# Shaping a nanobody against a Streptomycetaceae excisionase

The surface this nanobody covers on its target, an excisionase from Streptomycetaceae, is made of helices and adjoining loops, where hydrophobic side chains lie among positively charged ones.

Target sequence: MPKKPTQHEYLTLNEVLAETRISRSAFYRMRAKGLAPELVPLPSGHLRCTRAALDAWWAARGTTAA

Starting nanobody (VHH): EVQLQASGGGLVQAGGSLRLSCAASGSVPSWLLVAWYRQSPGKERELVAKSQGGKLYYADSVKGRFTISNDAAKNTVDLQMNSLKPEDTAVYYCNAPVLVRAGGLLEFLEVWGQGTQVTVSS

Predicted complex (target, then binder):
């Protein structure tokens, strides 16, 4: 599988949920409170998450995050 | 079962200092959002200090005297209270959201800790 550049990799919401194992409903509740990884809209309106945003989200979870 | 526990309260003279700690048991809390509240008898609970995504908020009544910090060694979020005044007398609570495993997925919950009494004598 070819390696994608990490800073330009975009993940779908389904990919974010699969990696974090957070339920869809929990993710939306977290997003409403500004606690979820940052999502950006495509021109189509579909939401995406960069690899960098997801990595930053993991880093910000403190000393006890996995 | 998930619990947050605030500790470190006590009786101090005006001008004194106390350090409160918020610790979790039974799960891994998300320290991305931690809030400290206090409540005096007969008054509504008020937000004293909040840390969200690296942004800090302090109520005007405590600004410059209270500081939120992480203690990585104890895995706590602390509230350092300096130059205490009698009007700071209250039960102090911490609040943080947590992720808990349910059915193979993580679910988002908001939990309150037990309070710790701070009493500042004049």
């Amino acid at each position: 599988m070819p390696k994608k550049p990490t800073q330009h990799e975009y993940l779908t919401l389904n990919e974010v949920l699969a990696e974090t194992r957070i339920s869809r409903s929990a993710f939306y509740r977290m997003r409403a409170k500004g606690l979820a990884p940052e999502l950006v809209p495509l021109p189509s309106g579909h939401l995406r998450c960069t690899r960098a945003a997801l990595d930053a989200w993991w880093a910000a979870r403190g000393t006890t995050a996995a | 079962e998930v619990q947050l526990q605030a500790s470190g309260g006590g009786l101090v003279q005006a001008g004194g200092s106390l350090r409160l700690s918020c610790a979790a048991s039974g799960s891994v809390p998300s320290w991305l959002l931690v809030a400290w509240y206090r409540q005096s008898p007969g008054k509504e609970r008020e937000l004293v200090a909040k840390s969200q995504g690296g942004k800090l908020y302090y109520a005007d009544s405590v600004k410059g005297r209270f500081t939120i910090s992480n203690d990585a060694a104890k895995n706590t979020v602390d509230l350092q209270m300096n130059s205490l005044k009698p009007e700071d007398t209250a039960v102090y609570y911490c609040n943080a959201p947590v992720l808990v495993r349910a059915g193979g997925l993580l679910e988002f919950l908001e939990v309150w800790g037990q309070g710790t009494q701070v009493t500042v004598s004049s």

All structures and changes in binding described here are computed, and none is confirmed by measurement. Residues are numbered sequentially along each chain, not by an antibody scheme. Each variant is made from, and compared with, the working design, meaning the best so far.

## 1. G104->D

Is complex formation favoured or disfavoured by G104->D? Neither; predicted binding is about the same, and glycine stays.

This CDR3 glycine only grazes target R21. Aspartate might be expected to pair with that arginine, but the variant cannot be placed reliably enough to tell.

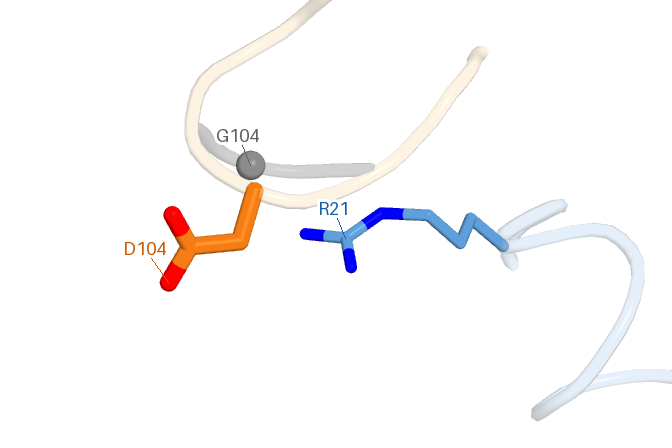
G104->D near target R21, with the old residue gray, the new one orange and the target blue. In every panel, a dashed line is a polar contact in that particular model; the discussion ignores those that don't recur across predictions.

## 2. S30->P/L32->G/L106->E

Is the S30->P/L32->G/L106->E variant predicted to bind more strongly? No, it appears to bind more weakly and is dropped.

In CDR1, S30 brushes target R61, and L32 rests against target L35 and R61. In CDR3, L106 lies against target R21 and I22. The new contacts are uncertain. Losing the leucines plausibly costs hydrophobic contact, but no single mutation can be blamed.

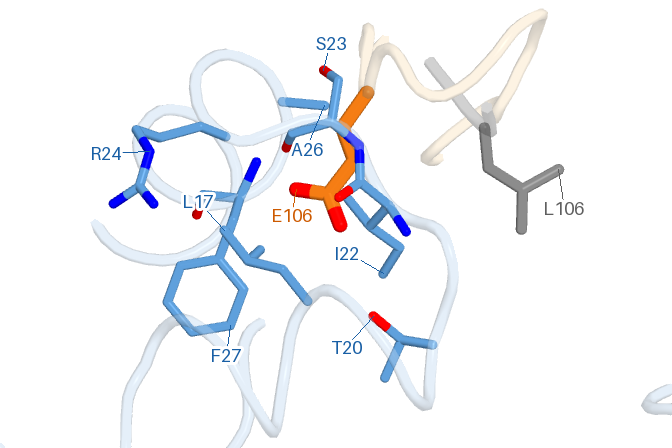
L106->E near target T20, I22 and S23, with the variant laid onto the earlier pose.

## 3. Q52->R

Is the Q52->R version a better binder than the working design? No, it is predicted to be poorer, so glutamine stays.

Q52 in CDR2 hydrogen-bonds to the backbone of target K33. The variant has no dependable pose, but a longer, positively charged side chain may be unwelcome beside that lysine.

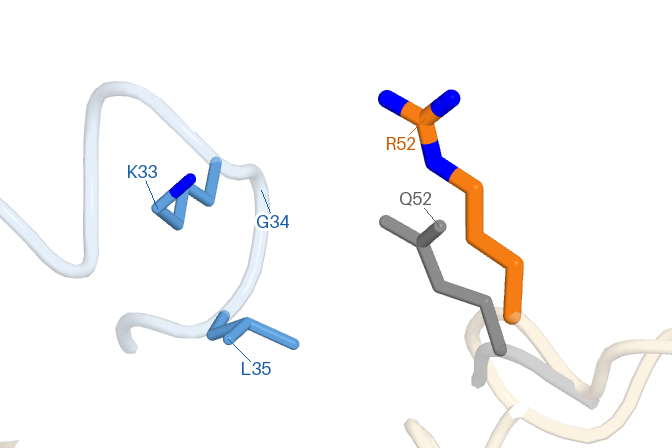
Q52->R superposed on the earlier pose, with target K33, G34 and L35.

## 4. G104->S/L105->I/F108->I

How does G104->S/L105->I/F108->I bind compared with the working design? It is predicted to bind more weakly and is set aside.

All three sit in CDR3. Binder G104 and L105 lie by target R21, while binder F108 spreads across target A26, R29, M30, K33 and L35. Where the replacements settle is unclear, and this variant cannot separate their effects.

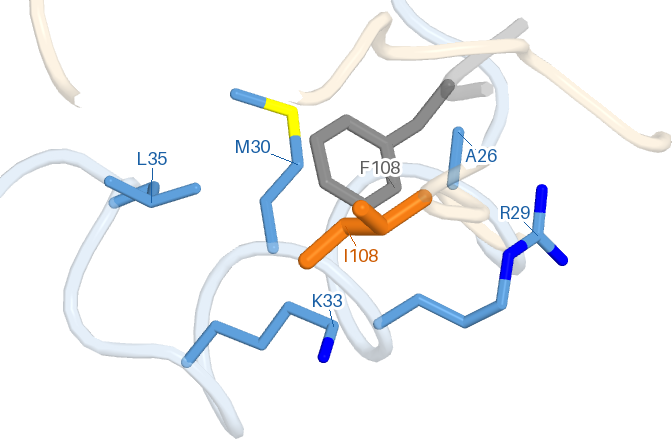
F108->I laid onto the earlier pose, among target A26, R29, M30, K33 and L35.

## 5. L105->I

Would L105->I alone strengthen the binder's grip? No, it weakens the predicted grip, and leucine stays.

Binder L105 fits against target R21 and S23, whereas isoleucine yields no trustworthy placement. The two are equal in size, so shape may matter: isoleucine branches at the beta carbon, right beside the backbone.

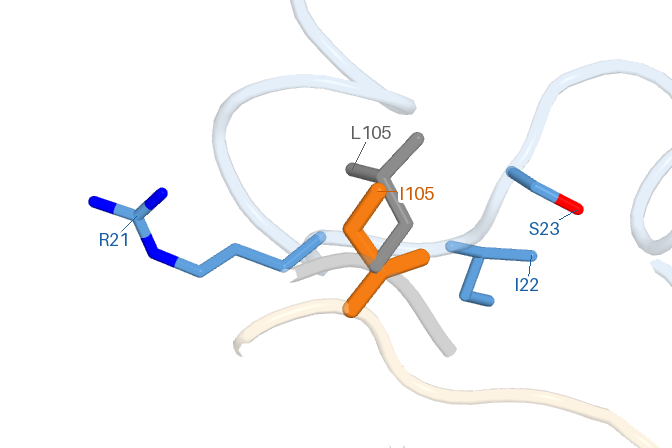
L105->I beside target R21, I22 and S23.

## 6. L99->F

Does L99->F favour or disfavour complex formation? It is predicted to disfavour it and is not kept.

L99 in CDR3 leans on target M30. The variant's geometry is uncertain, but a broad, rigid ring may fit this spot less well than leucine.

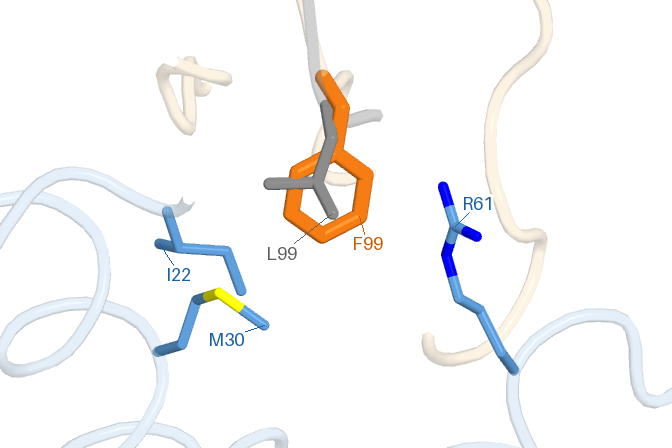
L99->F with target I22, M30 and R61.

## 7. L33->D

Is L33->D predicted to make binding stronger? No, binding appears weaker, so leucine remains.

L33 in CDR1 makes a hydrophobic contact with target L35. No reliable pose emerges with aspartate, which would probably pay a price for shedding water beside a nonpolar partner.

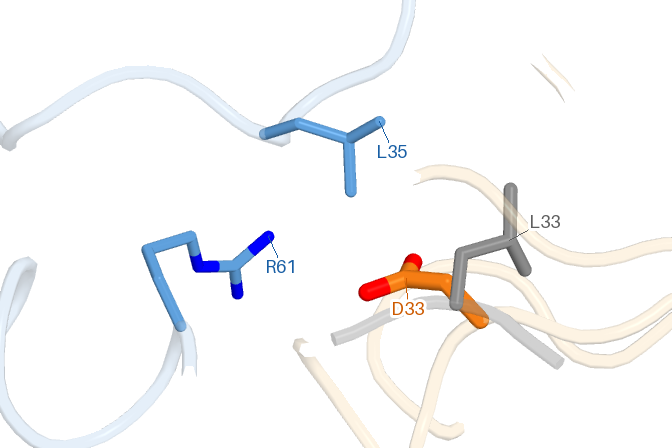
L33->D near target L35 and R61.

## 8. F108->L

Does F108->L make a better binder than the working design? Yes, it is predicted to be better, and it becomes the working design.

Binder L108 still touches target A26, R29, M30 and K33, and keeps its backbone hydrogen bond to target R29. It no longer reaches target L35, and binder E110 stops resting against target K33. Those losses do not explain the gain, though leucine may sit more comfortably on this helix than a ring does.

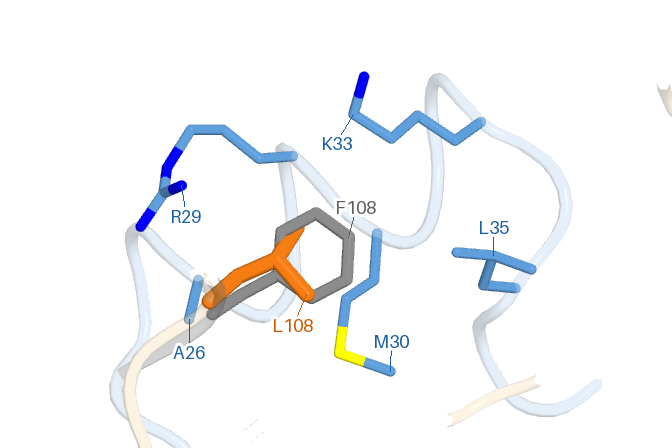
F108->L among target A26, R29, M30, K33 and L35.

## 9. S27->Q/V28->M/L105->I

How does S27->Q/V28->M/L105->I compare with the working design? Its computed binding is weaker, and it is discarded.

CDR1 positions 27 and 28 make no lasting target contact before or after. At binder position 105, isoleucine keeps target S23 but trades target R21 for I22. Since L105->I also fares worse alone, it is the likeliest cause.

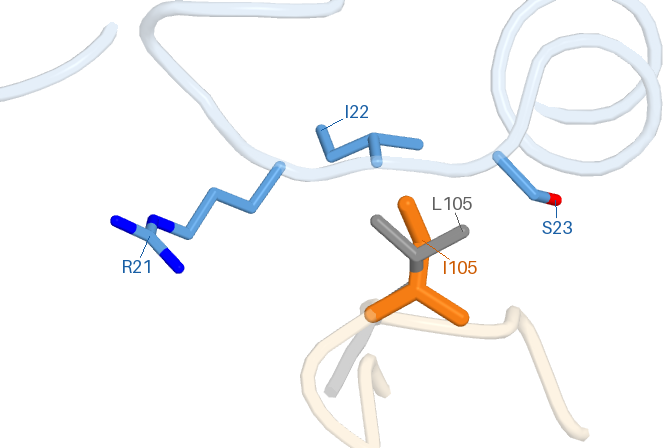
L105->I with target R21, I22 and S23.

## 10. L105->V

Would L105->V tighten the hold on the target? No, it is expected to loosen it, so leucine is retained.

The shorter valine touches target S23 but not R21, and binder L99 loses contact with target M30. As with isoleucine, the inference is that a beta-branched residue cannot lie along target R21 as leucine does.

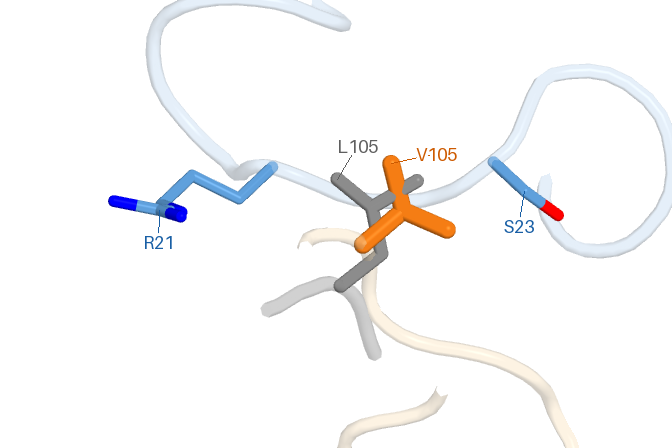
L105->V beside target R21 and S23.

## 11. L99->F

With binder L108 in place, is complex formation favoured or disfavoured by L99->F? It is strongly disfavoured in the prediction, and the working design stands.

Leucine's contact with target M30 again gives way to an uncertain pose. The smaller residue at binder position 108 apparently does not make room for a ring here.

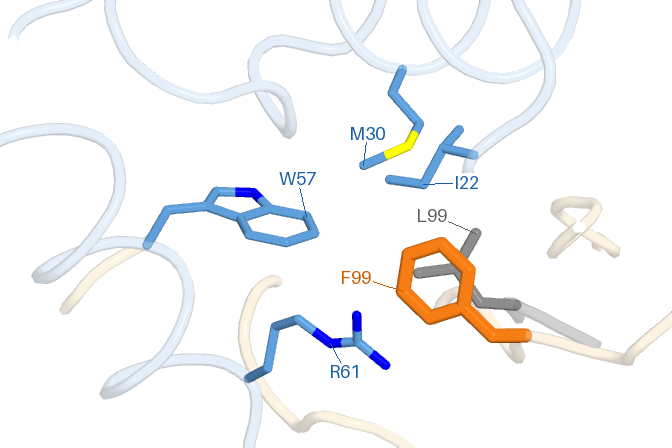
L99->F among target I22, M30, W57 and R61.

## 12. S30->I/G53->A/Y57->E

Is the S30->I/G53->A/Y57->E variant predicted to bind more strongly? Yes, it appears to, and all three mutations are carried forward.

Binder S30 has no steady contact by this stage, whereas I30 lies against target W58 and R61. In CDR2, A53 newly grazes target A60 and R61, while position 57 has no stable partner either way. Framework N70 gains a hydrogen bond to the backbone of target T63. Isoleucine plausibly suits the tryptophan ring and arginine's hydrocarbon stem, but the credit belongs to the set.

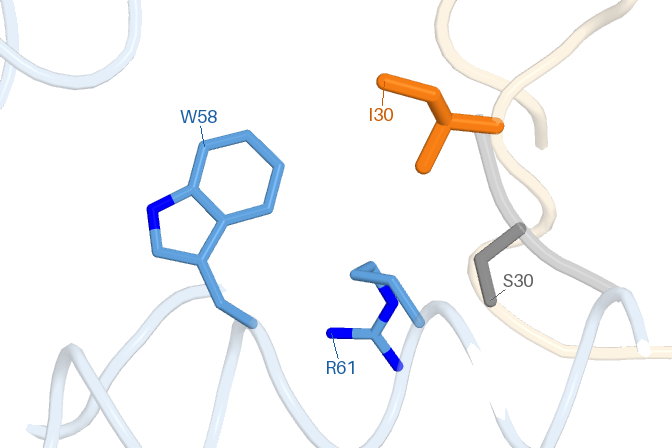
S30->I with target W58 and R61, the old binder laid onto the new pose.

## 13. G54->K/L99->R/L106->H

Is the G54->K/L99->R/L106->H version a better binder? No, it is predicted to be far poorer and is dropped.

G54 in CDR2 skims target T63, and binder L99 now nestles among target I22, M30 and W57. Binder L106 touches target R21 and I22 and forms backbone-to-backbone hydrogen bonds with target R21 and S23. The variant cannot be positioned with confidence. Arginine's charge in a hydrophobic cluster is a likely problem, though the other mutations may contribute.

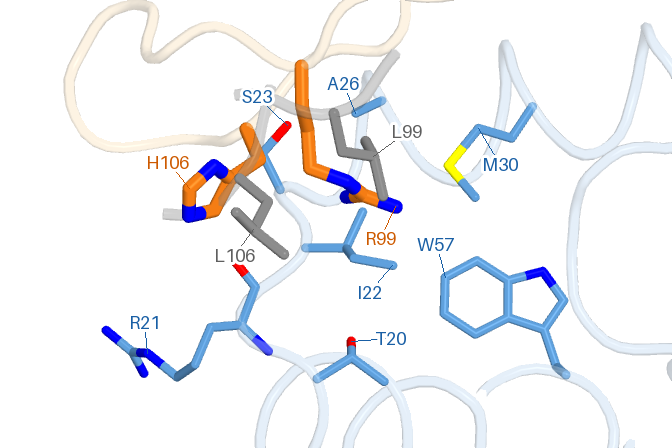
L106->H and L99->R laid onto the earlier pose, near target R21, I22, S23, M30 and W57.

## 14. P97->I

How does P97->I bind relative to the working design? It is modelled to bind more tightly and becomes the working design.

Both residues at this CDR3 position touch target L35. Binder Q52 gains contact with that leucine and a hydrogen bond to the backbone of target G34. Binder L108 picks up target K33 again, while binder N70 loses its bond to target T63. Replacing the constrained proline may let neighbouring residues settle more closely.

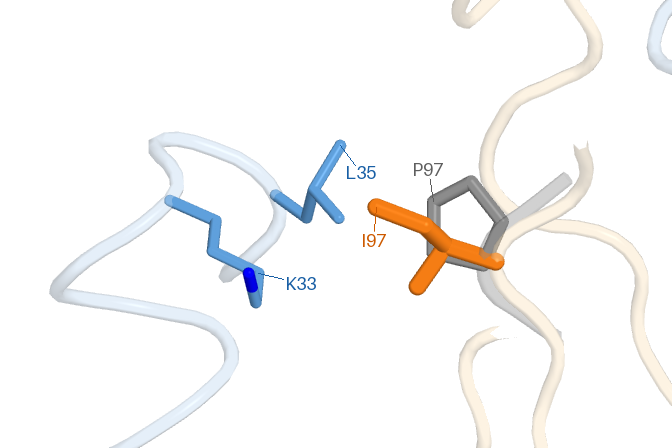
P97->I beside target K33 and L35.

## 15. A102->V

Would A102->V strengthen the grip? No, predicted binding stays roughly where it was, and alanine is kept.

Neither residue at this CDR3 position engages the target steadily. The backbone hydrogen bond from binder G104 to target R21 disappears, at little apparent cost.

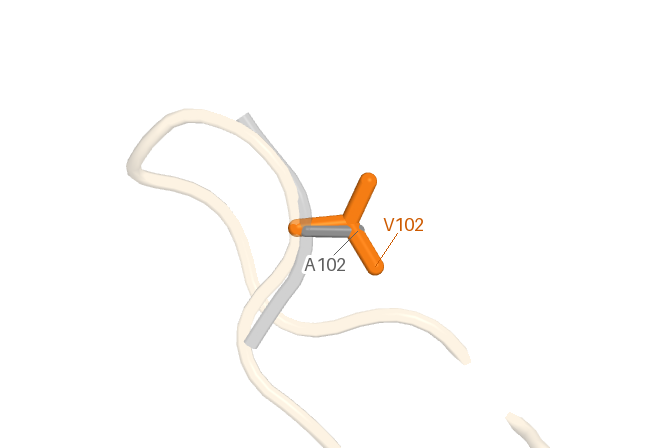
A102->V, with no target residue close enough to draw.

## 16. W31->V/L99->V/L105->T

Is complex formation favoured or disfavoured by W31->V/L99->V/L105->T? It is predicted to be heavily disfavoured, and the variant is rejected.

In CDR1, V31 keeps the backbone hydrogen bond to target R61 but loses tryptophan's contact with target T64. Binder V99 scarcely reaches target I22 and M30 and loses target W57. Binder T105 retains target S23 but not R21. All three side chains shrink, so the lost packing probably adds up.

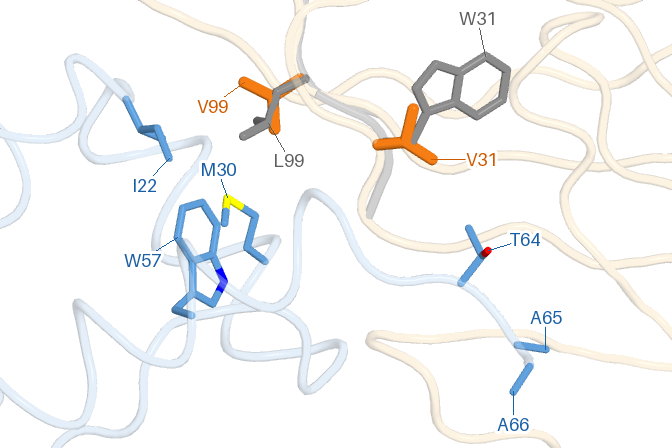
W31->V and L99->V with target I22, M30, W57 and T64.

## 17. I97->Y

Is the I97->Y variant predicted to bind more strongly? No, it appears comparable, so isoleucine stays.

Tyrosine keeps the contact with target L35 and adds target K33, but binder L108 loses that same lysine. The gain and loss may cancel.

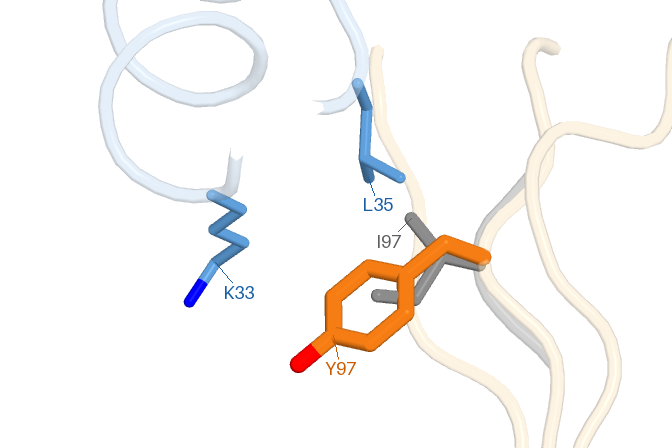
I97->Y next to target K33 and L35.

## What this target wants

The best design overall carries S30->I/G53->A/Y57->E/P97->I/F108->L. It is predicted to bind far better than the starting nanobody, with a confidently modelled interface.

Final sequence: EVQLQASGGGLVQAGGSLRLSCAASGSVPIWLLVAWYRQSPGKERELVAKSQAGKLEYADSVKGRFTISNDAAKNTVDLQMNSLKPEDTAVYYCNAIVLVRAGGLLELLEVWGQGTQVTVSS

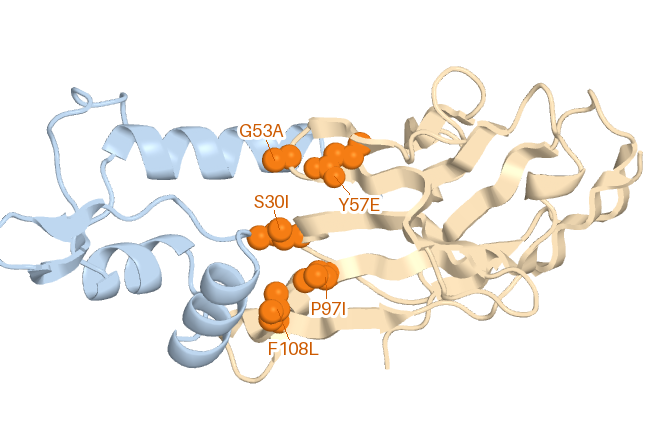
The final complex, with the target pale blue, the binder pale orange and side chains that differ from the start as orange spheres.

The predictions favour hydrophobic side chains of well-matched shape, especially in CDR3. Binder position 99 prefers leucine against target I22, M30 and W57. Binder position 105 prefers leucine along target R21 and S23, and position 108 prefers leucine to phenylalanine on the target helix bearing A26, R29 and M30. Binder L32, L33 and I97 gather around target L35, with tyrosine tolerated in place of I97. Binder I30, adopted as part of a set, covers target W58 and R61, while binder W31 reaches target T64.

Polar contacts frame this packing. The backbone of binder L106 pairs with target R21 and S23, and binder Q52 bonds to the backbone of target G34. Binder E107, never varied, forms a salt bridge with target R29.

The predictions argue against beta-branched residues at binder position 105, phenylalanine at 99, aspartate at 33 and arginine at 52. They also discourage arginine or valine at 99 and replacing binder W31, L32 or L106, although that evidence comes only from combined mutations.